Reshaping a nanobody against a rhodanese-related sulfurtransferase

The starting design is a nanobody that sits with its CDR2 and CDR3 loops against a glutamate-rich face of a rhodanese-related sulfurtransferase from Desulfurobacteriaceae. Every structure and outcome here is a computed prediction, with no measured affinity behind it.

Target, possibly one domain of the protein: MSIEILIENLKEAIKADKEKPLYGNVDLHRARELIKELGAFVLDVRPPEHVERENAEEIGIPGAVYIPYPELPENLDRLPKPKNHPILVGCKTGKLANRVAGFLEAMGYVNVYVLDGDIDNLIECHRAHTEG

Starting binder: QVQLAESGGGLVQAGGSLRLSCAASGRPLSDYSMGWFRQAPGKERDFVAGISRSGEYTYYADSVKGRFTITRDNYKNTLYLQMDSLKPEDTAVYYCKGRRPSTGPTRSYSVWGQGTLVTVSS

Modelled complex:
Amino acid sequence: MSIEILIENLKEAIKADKEKPLYGNVDLHRARELIKELGAFVLDVRPPEHVERENAEEIGIPGAVYIPYPELPENLDRLPKPKNHPILVGCKTGKLANRVAGFLEAMGYVNVYVLDGDIDNLIECHRAHTEG
Amino acid sequence: QVQLAESGGGLVQAGGSLRLSCAASGRPLSDYSMGWFRQAPGKERDFVAGISRSGEYTYYADSVKGRFTITRDNYKNTLYLQMDSLKPEDTAVYYCKGRRPSTGPTRSYSVWGQGTLVTVSS
């Protein structure tokens, strides 16, 4: 990736931030709307030691992918091809997910969101809904 | 599809060591991210250790860091867990798990071994 492309990617991401309150950090309610209404791609980036039961891919959240944060460079081919596809990144607290969101934006993704809080809350909601 | 078979469990005194093995058959172990989990009586299954598909990244639960070592031997198609300085709280059934990440139309799936019992006496 050339520096010129990187500059353009950052300009587009910052421009997109004007349409995203809190720079795309969303609570659980908004995260569920992004998934249900817009088909957001869910990216669980927790290291395995932070996954208490199942990761988002294992529980079967539609369109969810689990890539432990250190393994992200080896798994870029698993990201959505369209750069405007909405992506919801989640981890334990949102801190690591915000770092990943920055990486995705540098790669040209412009609709990146971060779940504020523990992605296990999203997983628990999905499990409770599918179980009953 | 891959089949996983754990071995090496048994009774050991506190402070002792055991090495668990997880033999894979049906597919190359190099296709999988691998991990060890354990389940004590009345408890949920807990993460113990993990190793990435490439083998470059290893992960450990805080309770086992510095005492347990996960390794893989792709030539022997076998995953290992070296457990040193064992404590009574390490008593559990240990399971190996393999996960193949999705690539295009191929879905990610997980496979579990049958488990091997480790008992650590005081």

Numbering is sequential along each chain, with no antibody scheme. Binder CDR2 covers the target's helical P70, E71 and E74, while CDR3 meets its E57, E58, Y66 and R78. Framework residue F47 rests on target P48 and E49. All mutations are in the binder, and each variant is compared with the baseline, the best design so far.

Binder S52 lies against target E71, and S108 against target E57. True or false: with S52D and S108L, predicted binding falls below the baseline's?

Result: True. D52 puts a negative charge beside target E71, a likely source of repulsion. L108 finds no steady partner, and S110 loses its hydrogen bond to target E58.

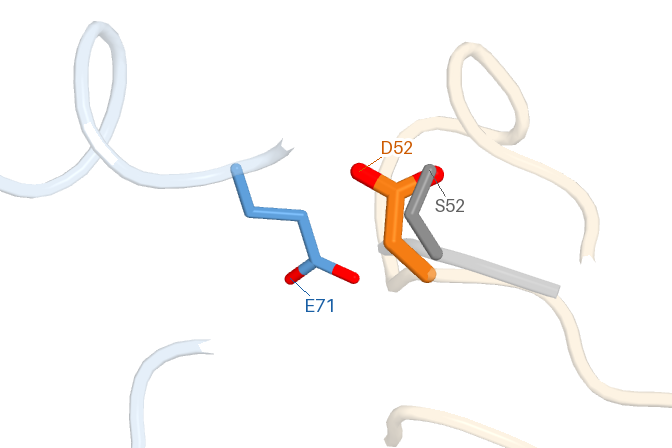
S52D beside target E71, with the old side chain gray, the new one orange and the target blue. Only one of the repeated predictions is pictured each time, with dashes for its possible hydrogen bonds; the text follows the consensus of the predictions, so the two can differ.

Binder R100 has no lasting contact, while S110 hydrogen-bonds to target E58. Do R100E and S110A weaken or strengthen the predicted grip?

Result: Neither; it is essentially unchanged, and the baseline stays. E100 also lacks a partner, and A110 only grazes target E58. New contacts from S102 and R107 to target residues 57 to 59 may offset the lost bond.

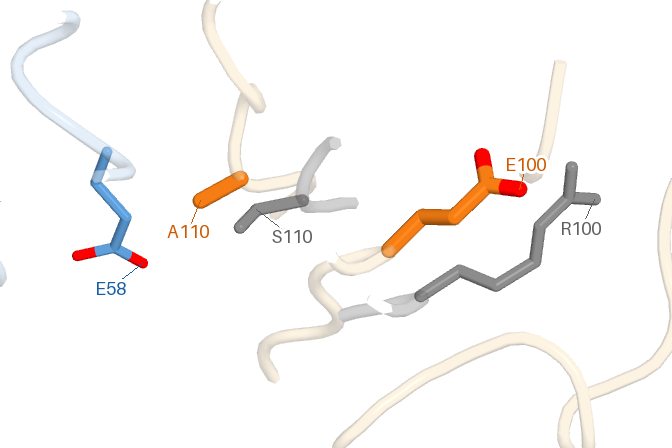
S110A and R100E, with target E58.

Binder Y57 covers target P70, E71 and E74 and hydrogen-bonds to the P70 backbone; R107 has no steady partner. Which way does predicted binding move with Y57Q and R107P?

Result: Upward, and both mutations are kept. Q57 retains only the packing on target P70 and E71, while S102 settles against target E57. P107 makes no steady contact but might stiffen CDR3. Neither mutation can be credited alone.

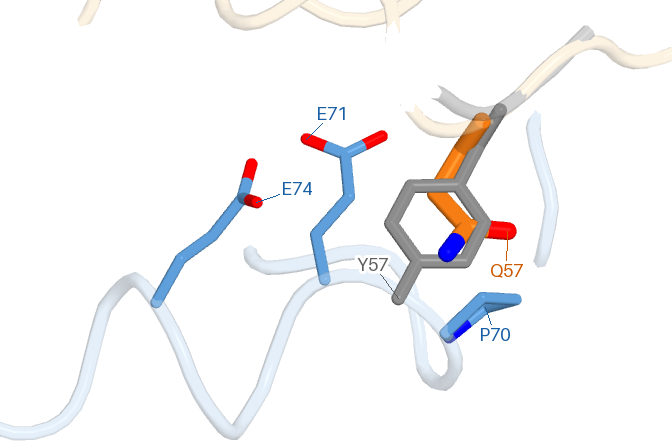
Y57Q, with target P70, E71 and E74.

Binder S52 and Q57 both touch target E71, and Q57 also meets P70. True or false: S52Y with Q57M lowers predicted binding?

Result: True, sharply, and no reliable pose emerges. Tyrosine may be too large for position 52, though methionine also strips the polar tip from position 57.

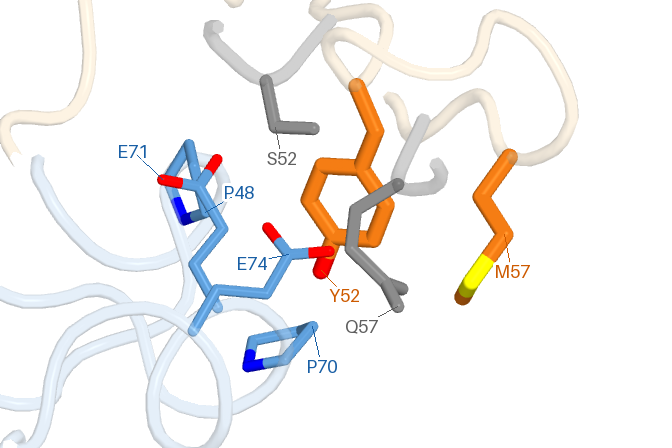
S52Y and Q57M, with target P48, P70, E71 and E74.

Binder S54 hydrogen-bonds to target E74, and E56 sits near that same negative charge. Do S54Y and E56Y loosen or tighten the modelled grip?

Result: They loosen it greatly, leaving the binder's placement uncertain. Two new rings may crowd this turn of CDR2, outweighing any relief from repulsion.

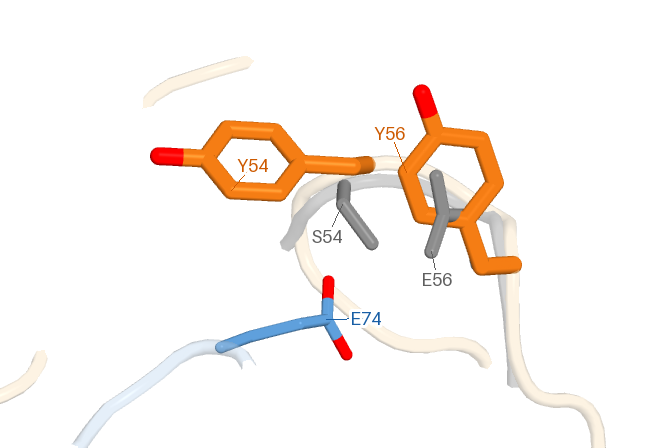
S54Y and E56Y, with target E74.

Binder E56 still faces target E74. S102 nestles against target E57, hydrogen-bonding to it through side chain and backbone, and its backbone also bonds to R78. Where does predicted binding go with E56L and S102I?

Result: Far downward. L56 has no steady contact, and I102 keeps only the backbone bond to target R78, whose like charge now lies near binder R99. Losing serine's hold on target E57 is a plausible cause.

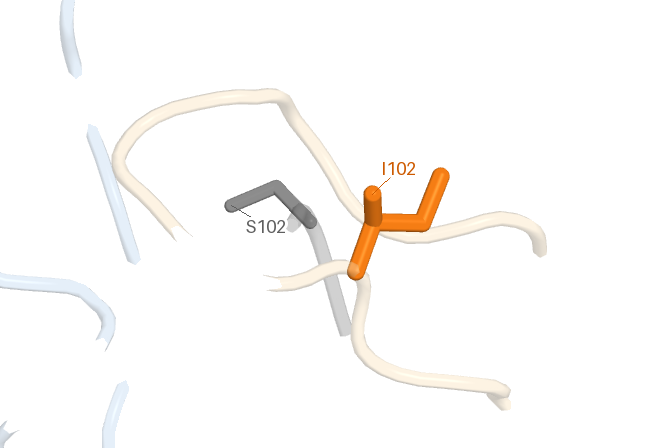
S102I, with the old binder laid onto the new pose and no target residue near enough to draw.

Binder S52 rests on target E71, while P101 just brushes target E57 and R78. True or false: S52K with P101F is predicted to bind less well?

Result: True, by a wide margin, with no trustworthy pose. Lysine's charge should suit the nearby glutamates, so its length or the loss of proline's rigidity may be responsible.

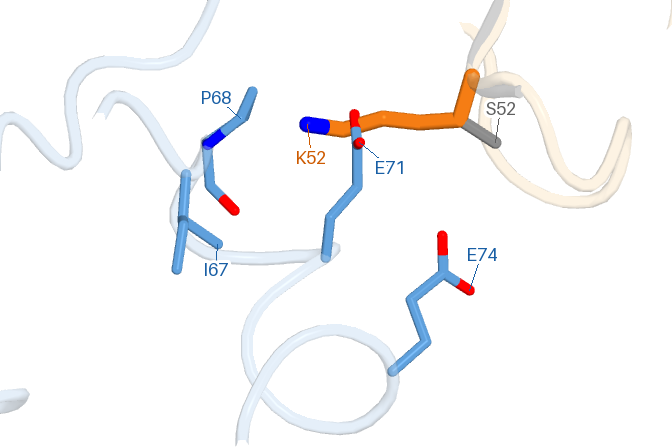
S52K laid onto the earlier design's pose, with target I67, P68, E71 and E74.

Binder S52 touches target E71, and S102 bonds to target E57 and R78. Do S52N and S102I weaken or strengthen the computed grip?

Result: They weaken it, and the pose shifts. N52 keeps the contact with target E71 and bonds to E74, but S54 loses its own bond there. I102 again lets go of target E57, strengthening the suspicion that serine matters at 102.

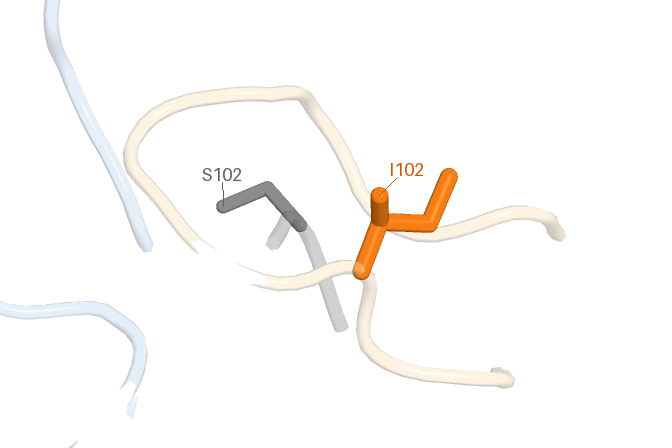
S102I, with the old binder laid onto the shifted pose and no target residue close enough to show.

Binder E56 is near target E74, and S110 bonds to target E58. Which direction does predicted binding take with E56Y and S110T?

Result: Downward. Y56 hardly reaches target E74, T110 preserves the bond to target E58, and R99 ends up near target R78's like charge. Simply removing the acid at 56 appears insufficient, although these contacts do not clearly explain the drop.

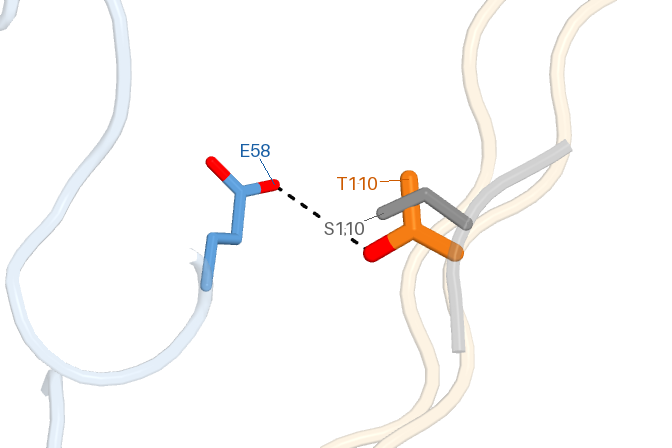
S110T, with target E58.

Binder Q57 lies on target P70 and E71. R99 forms a salt bridge with target E57 and leans on E58 and Y66. True or false: Q57Y with R99Y reduces predicted binding?

Result: False; it improves, and this becomes the baseline. The restored Y57 covers target P70, E71 and E74 and hydrogen-bonds to E74, while S52 and S54 lose their contacts. Y99 bonds to target N55 and E57 and rests on E58. A neutral ring may suit a site so close to target R78, though either mutation could drive the gain.

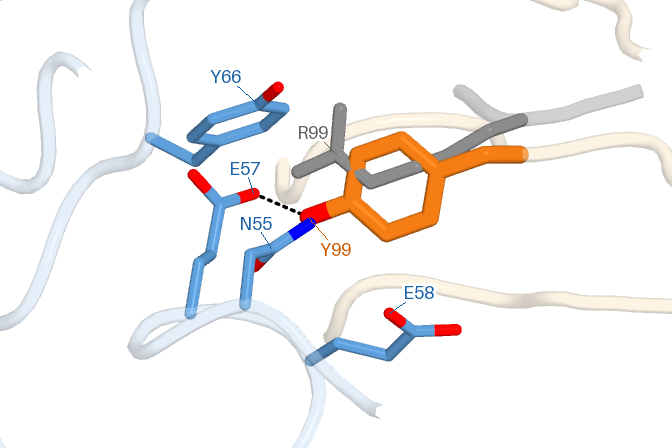
R99Y, with target N55, E57, E58 and Y66.

Binder Y57 now spans target P70 to E74, and S102 holds target E57 through side chain and backbone. Do Y57R and S102N strengthen or weaken the predicted grip?

Result: They weaken it. R57 makes a salt bridge with target E74, bonds to the P70 backbone and still covers P70 and E71. However, N102 keeps only the backbone bond to target E57, and Y99 loses target N55. The salt bridge apparently cannot repay those losses.

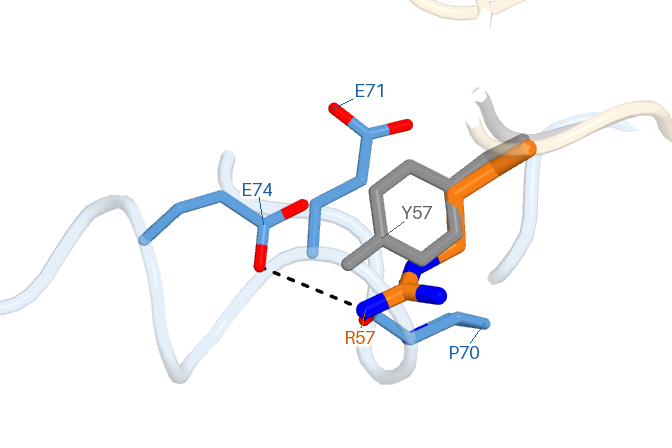
Y57R, with target P70, E71 and E74.

Binder S52 now only skims target E71, while Y57 lies across P70, E71 and E74. Which way does modelled binding move with S52H and Y57E?

Result: Steeply downward, with no dependable pose. Glutamate at 57 would face the target's acidic helix, and histidine may crowd position 52.

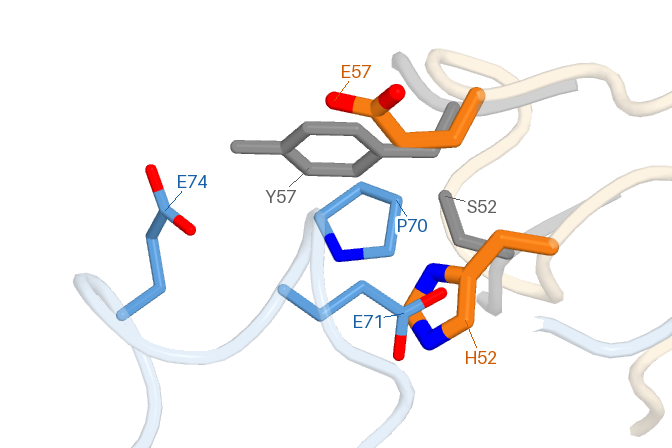
Y57E and S52H, with target P70, E71 and E74.

Binder S108 touches target E57, and S110 bonds to target E58. True or false: S108I with S110N is predicted to bind less well than the baseline?

Result: True. I108 lies against both glutamates, and N110 keeps the bond to target E58. Yet Y99 trades its bond to target N55 for contact with Y66, and S102 no longer nestles against target E57. The larger side chains may displace their neighbours.

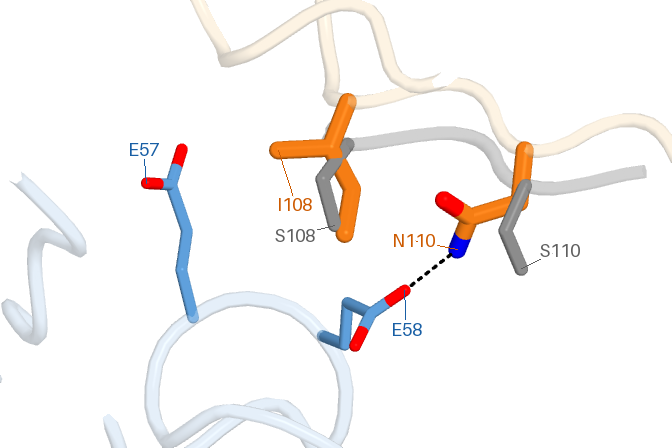
S108I and S110N, with target E57 and E58.

Binder Y57 covers target P70, E71 and E74, and P101 lightly touches target E57 and R78. Do Y57R and P101D tighten or loosen the expected grip?

Result: They loosen it severely, and no convincing pose remains. Y57R kept a pose alongside S102N, so suspicion falls on P101D, which frees the backbone and adds an acid near target E57.

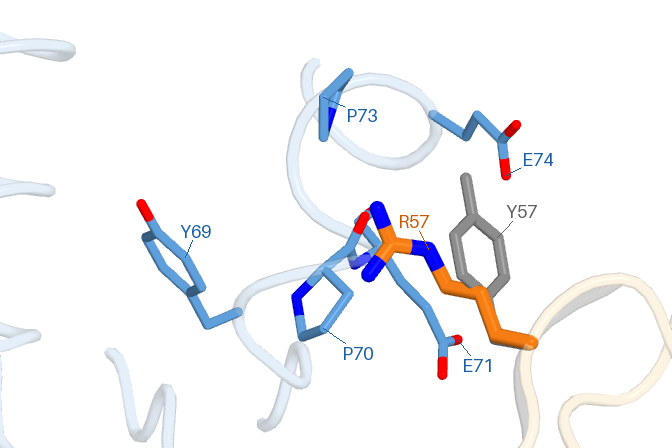
Y57R laid onto the earlier design's pose, with target Y69, P70, E71, P73 and E74.

Binder E56 remains beside target E74, while Y99 bonds to target N55 and E57 and touches E58. Where does predicted binding go with E56K and Y99F?

Result: Upward, and both mutations join the baseline. K56 turns a repulsion into a salt bridge with target E74, which neither leucine nor tyrosine could do. F99 gives up the hydrogen bonds but fits against target N55, E57, E58 and Y66, suggesting that the ring matters more than the hydroxyl. Their separate contributions are unknown.

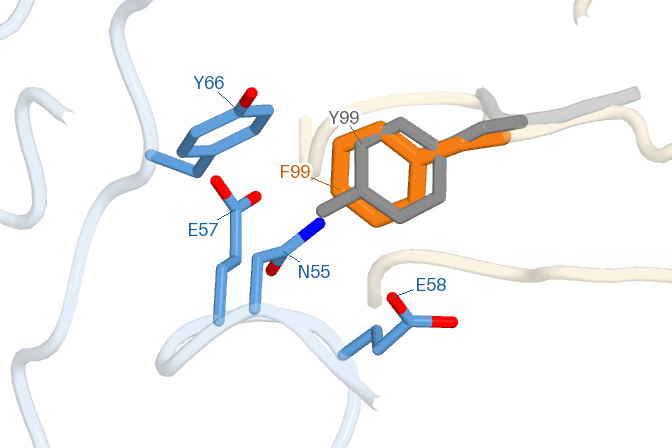
Y99F, with target N55, E57, E58 and Y66.

Binder Y57 hydrogen-bonds to target E74 while covering P70 and E71, and K97 forms a salt bridge with target E58. True or false: Y57F with K97R lowers predicted binding?

Result: True, so the baseline stands. F57 keeps the packing but cannot bond to target E74, while R97 preserves the salt bridge. The missing hydroxyl is a plausible cause, though arginine's bulk may contribute.

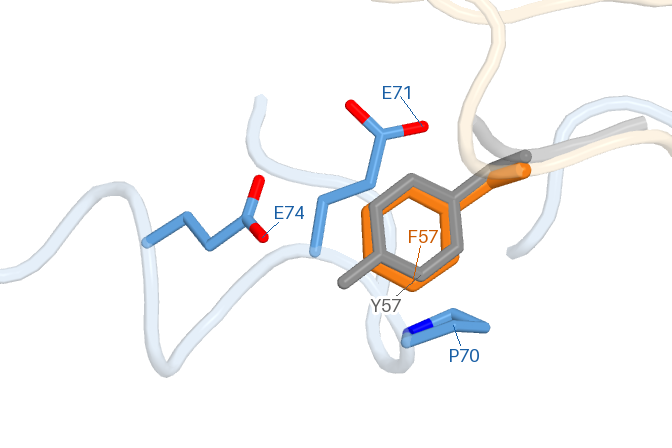
Y57F, with target P70, E71 and E74.

The best design overall carries E56K, R99F and R107P, with Y57 restored. It is predicted to bind far better than the start, through a confidently modelled interface.

Final binder: QVQLAESGGGLVQAGGSLRLSCAASGRPLSDYSMGWFRQAPGKERDFVAGISRSGKYTYYADSVKGRFTITRDNYKNTLYLQMDSLKPEDTAVYYCKGFRPSTGPTPSYSVWGQGTLVTVSS

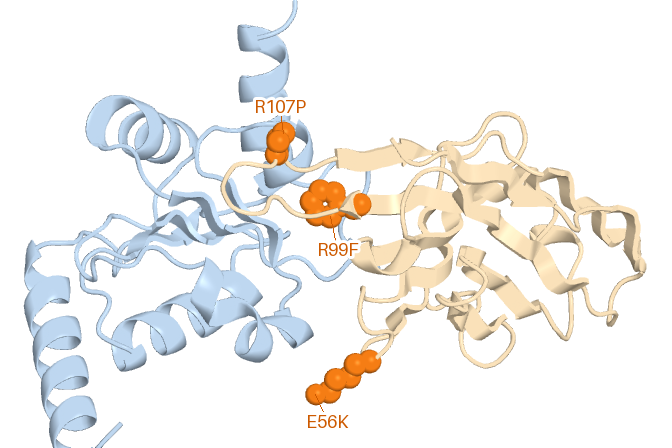
The final complex, with the target pale blue, the binder pale orange and side chains that differ from the start as orange spheres.

The predictions favor a binder that meets this acidic surface with rings, well-placed positive charges and small hydrogen-bonding side chains. Against the target's P70 to E74 helix, they favor lysine at binder 56 and tyrosine at 57, although glutamine at 57 also appears in an improved design. Binder Y59 and F47, never varied, extend the contact to target P48 and E49. Around target E57 and E58, they favor an aromatic ring at binder 99, lysine at 97 and serines at 102, 108 and 110, with alanine tolerated at 110 in one pairing.

They disfavor acids facing the target's glutamates, larger side chains at binder 52, 54, 102, 108 or 110, and the loss of P101. Positive charge alone is no guarantee, since variants with lysine at 52 or arginine at 57 lose ground. Because mutations come in pairs, each of these preferences remains an inference.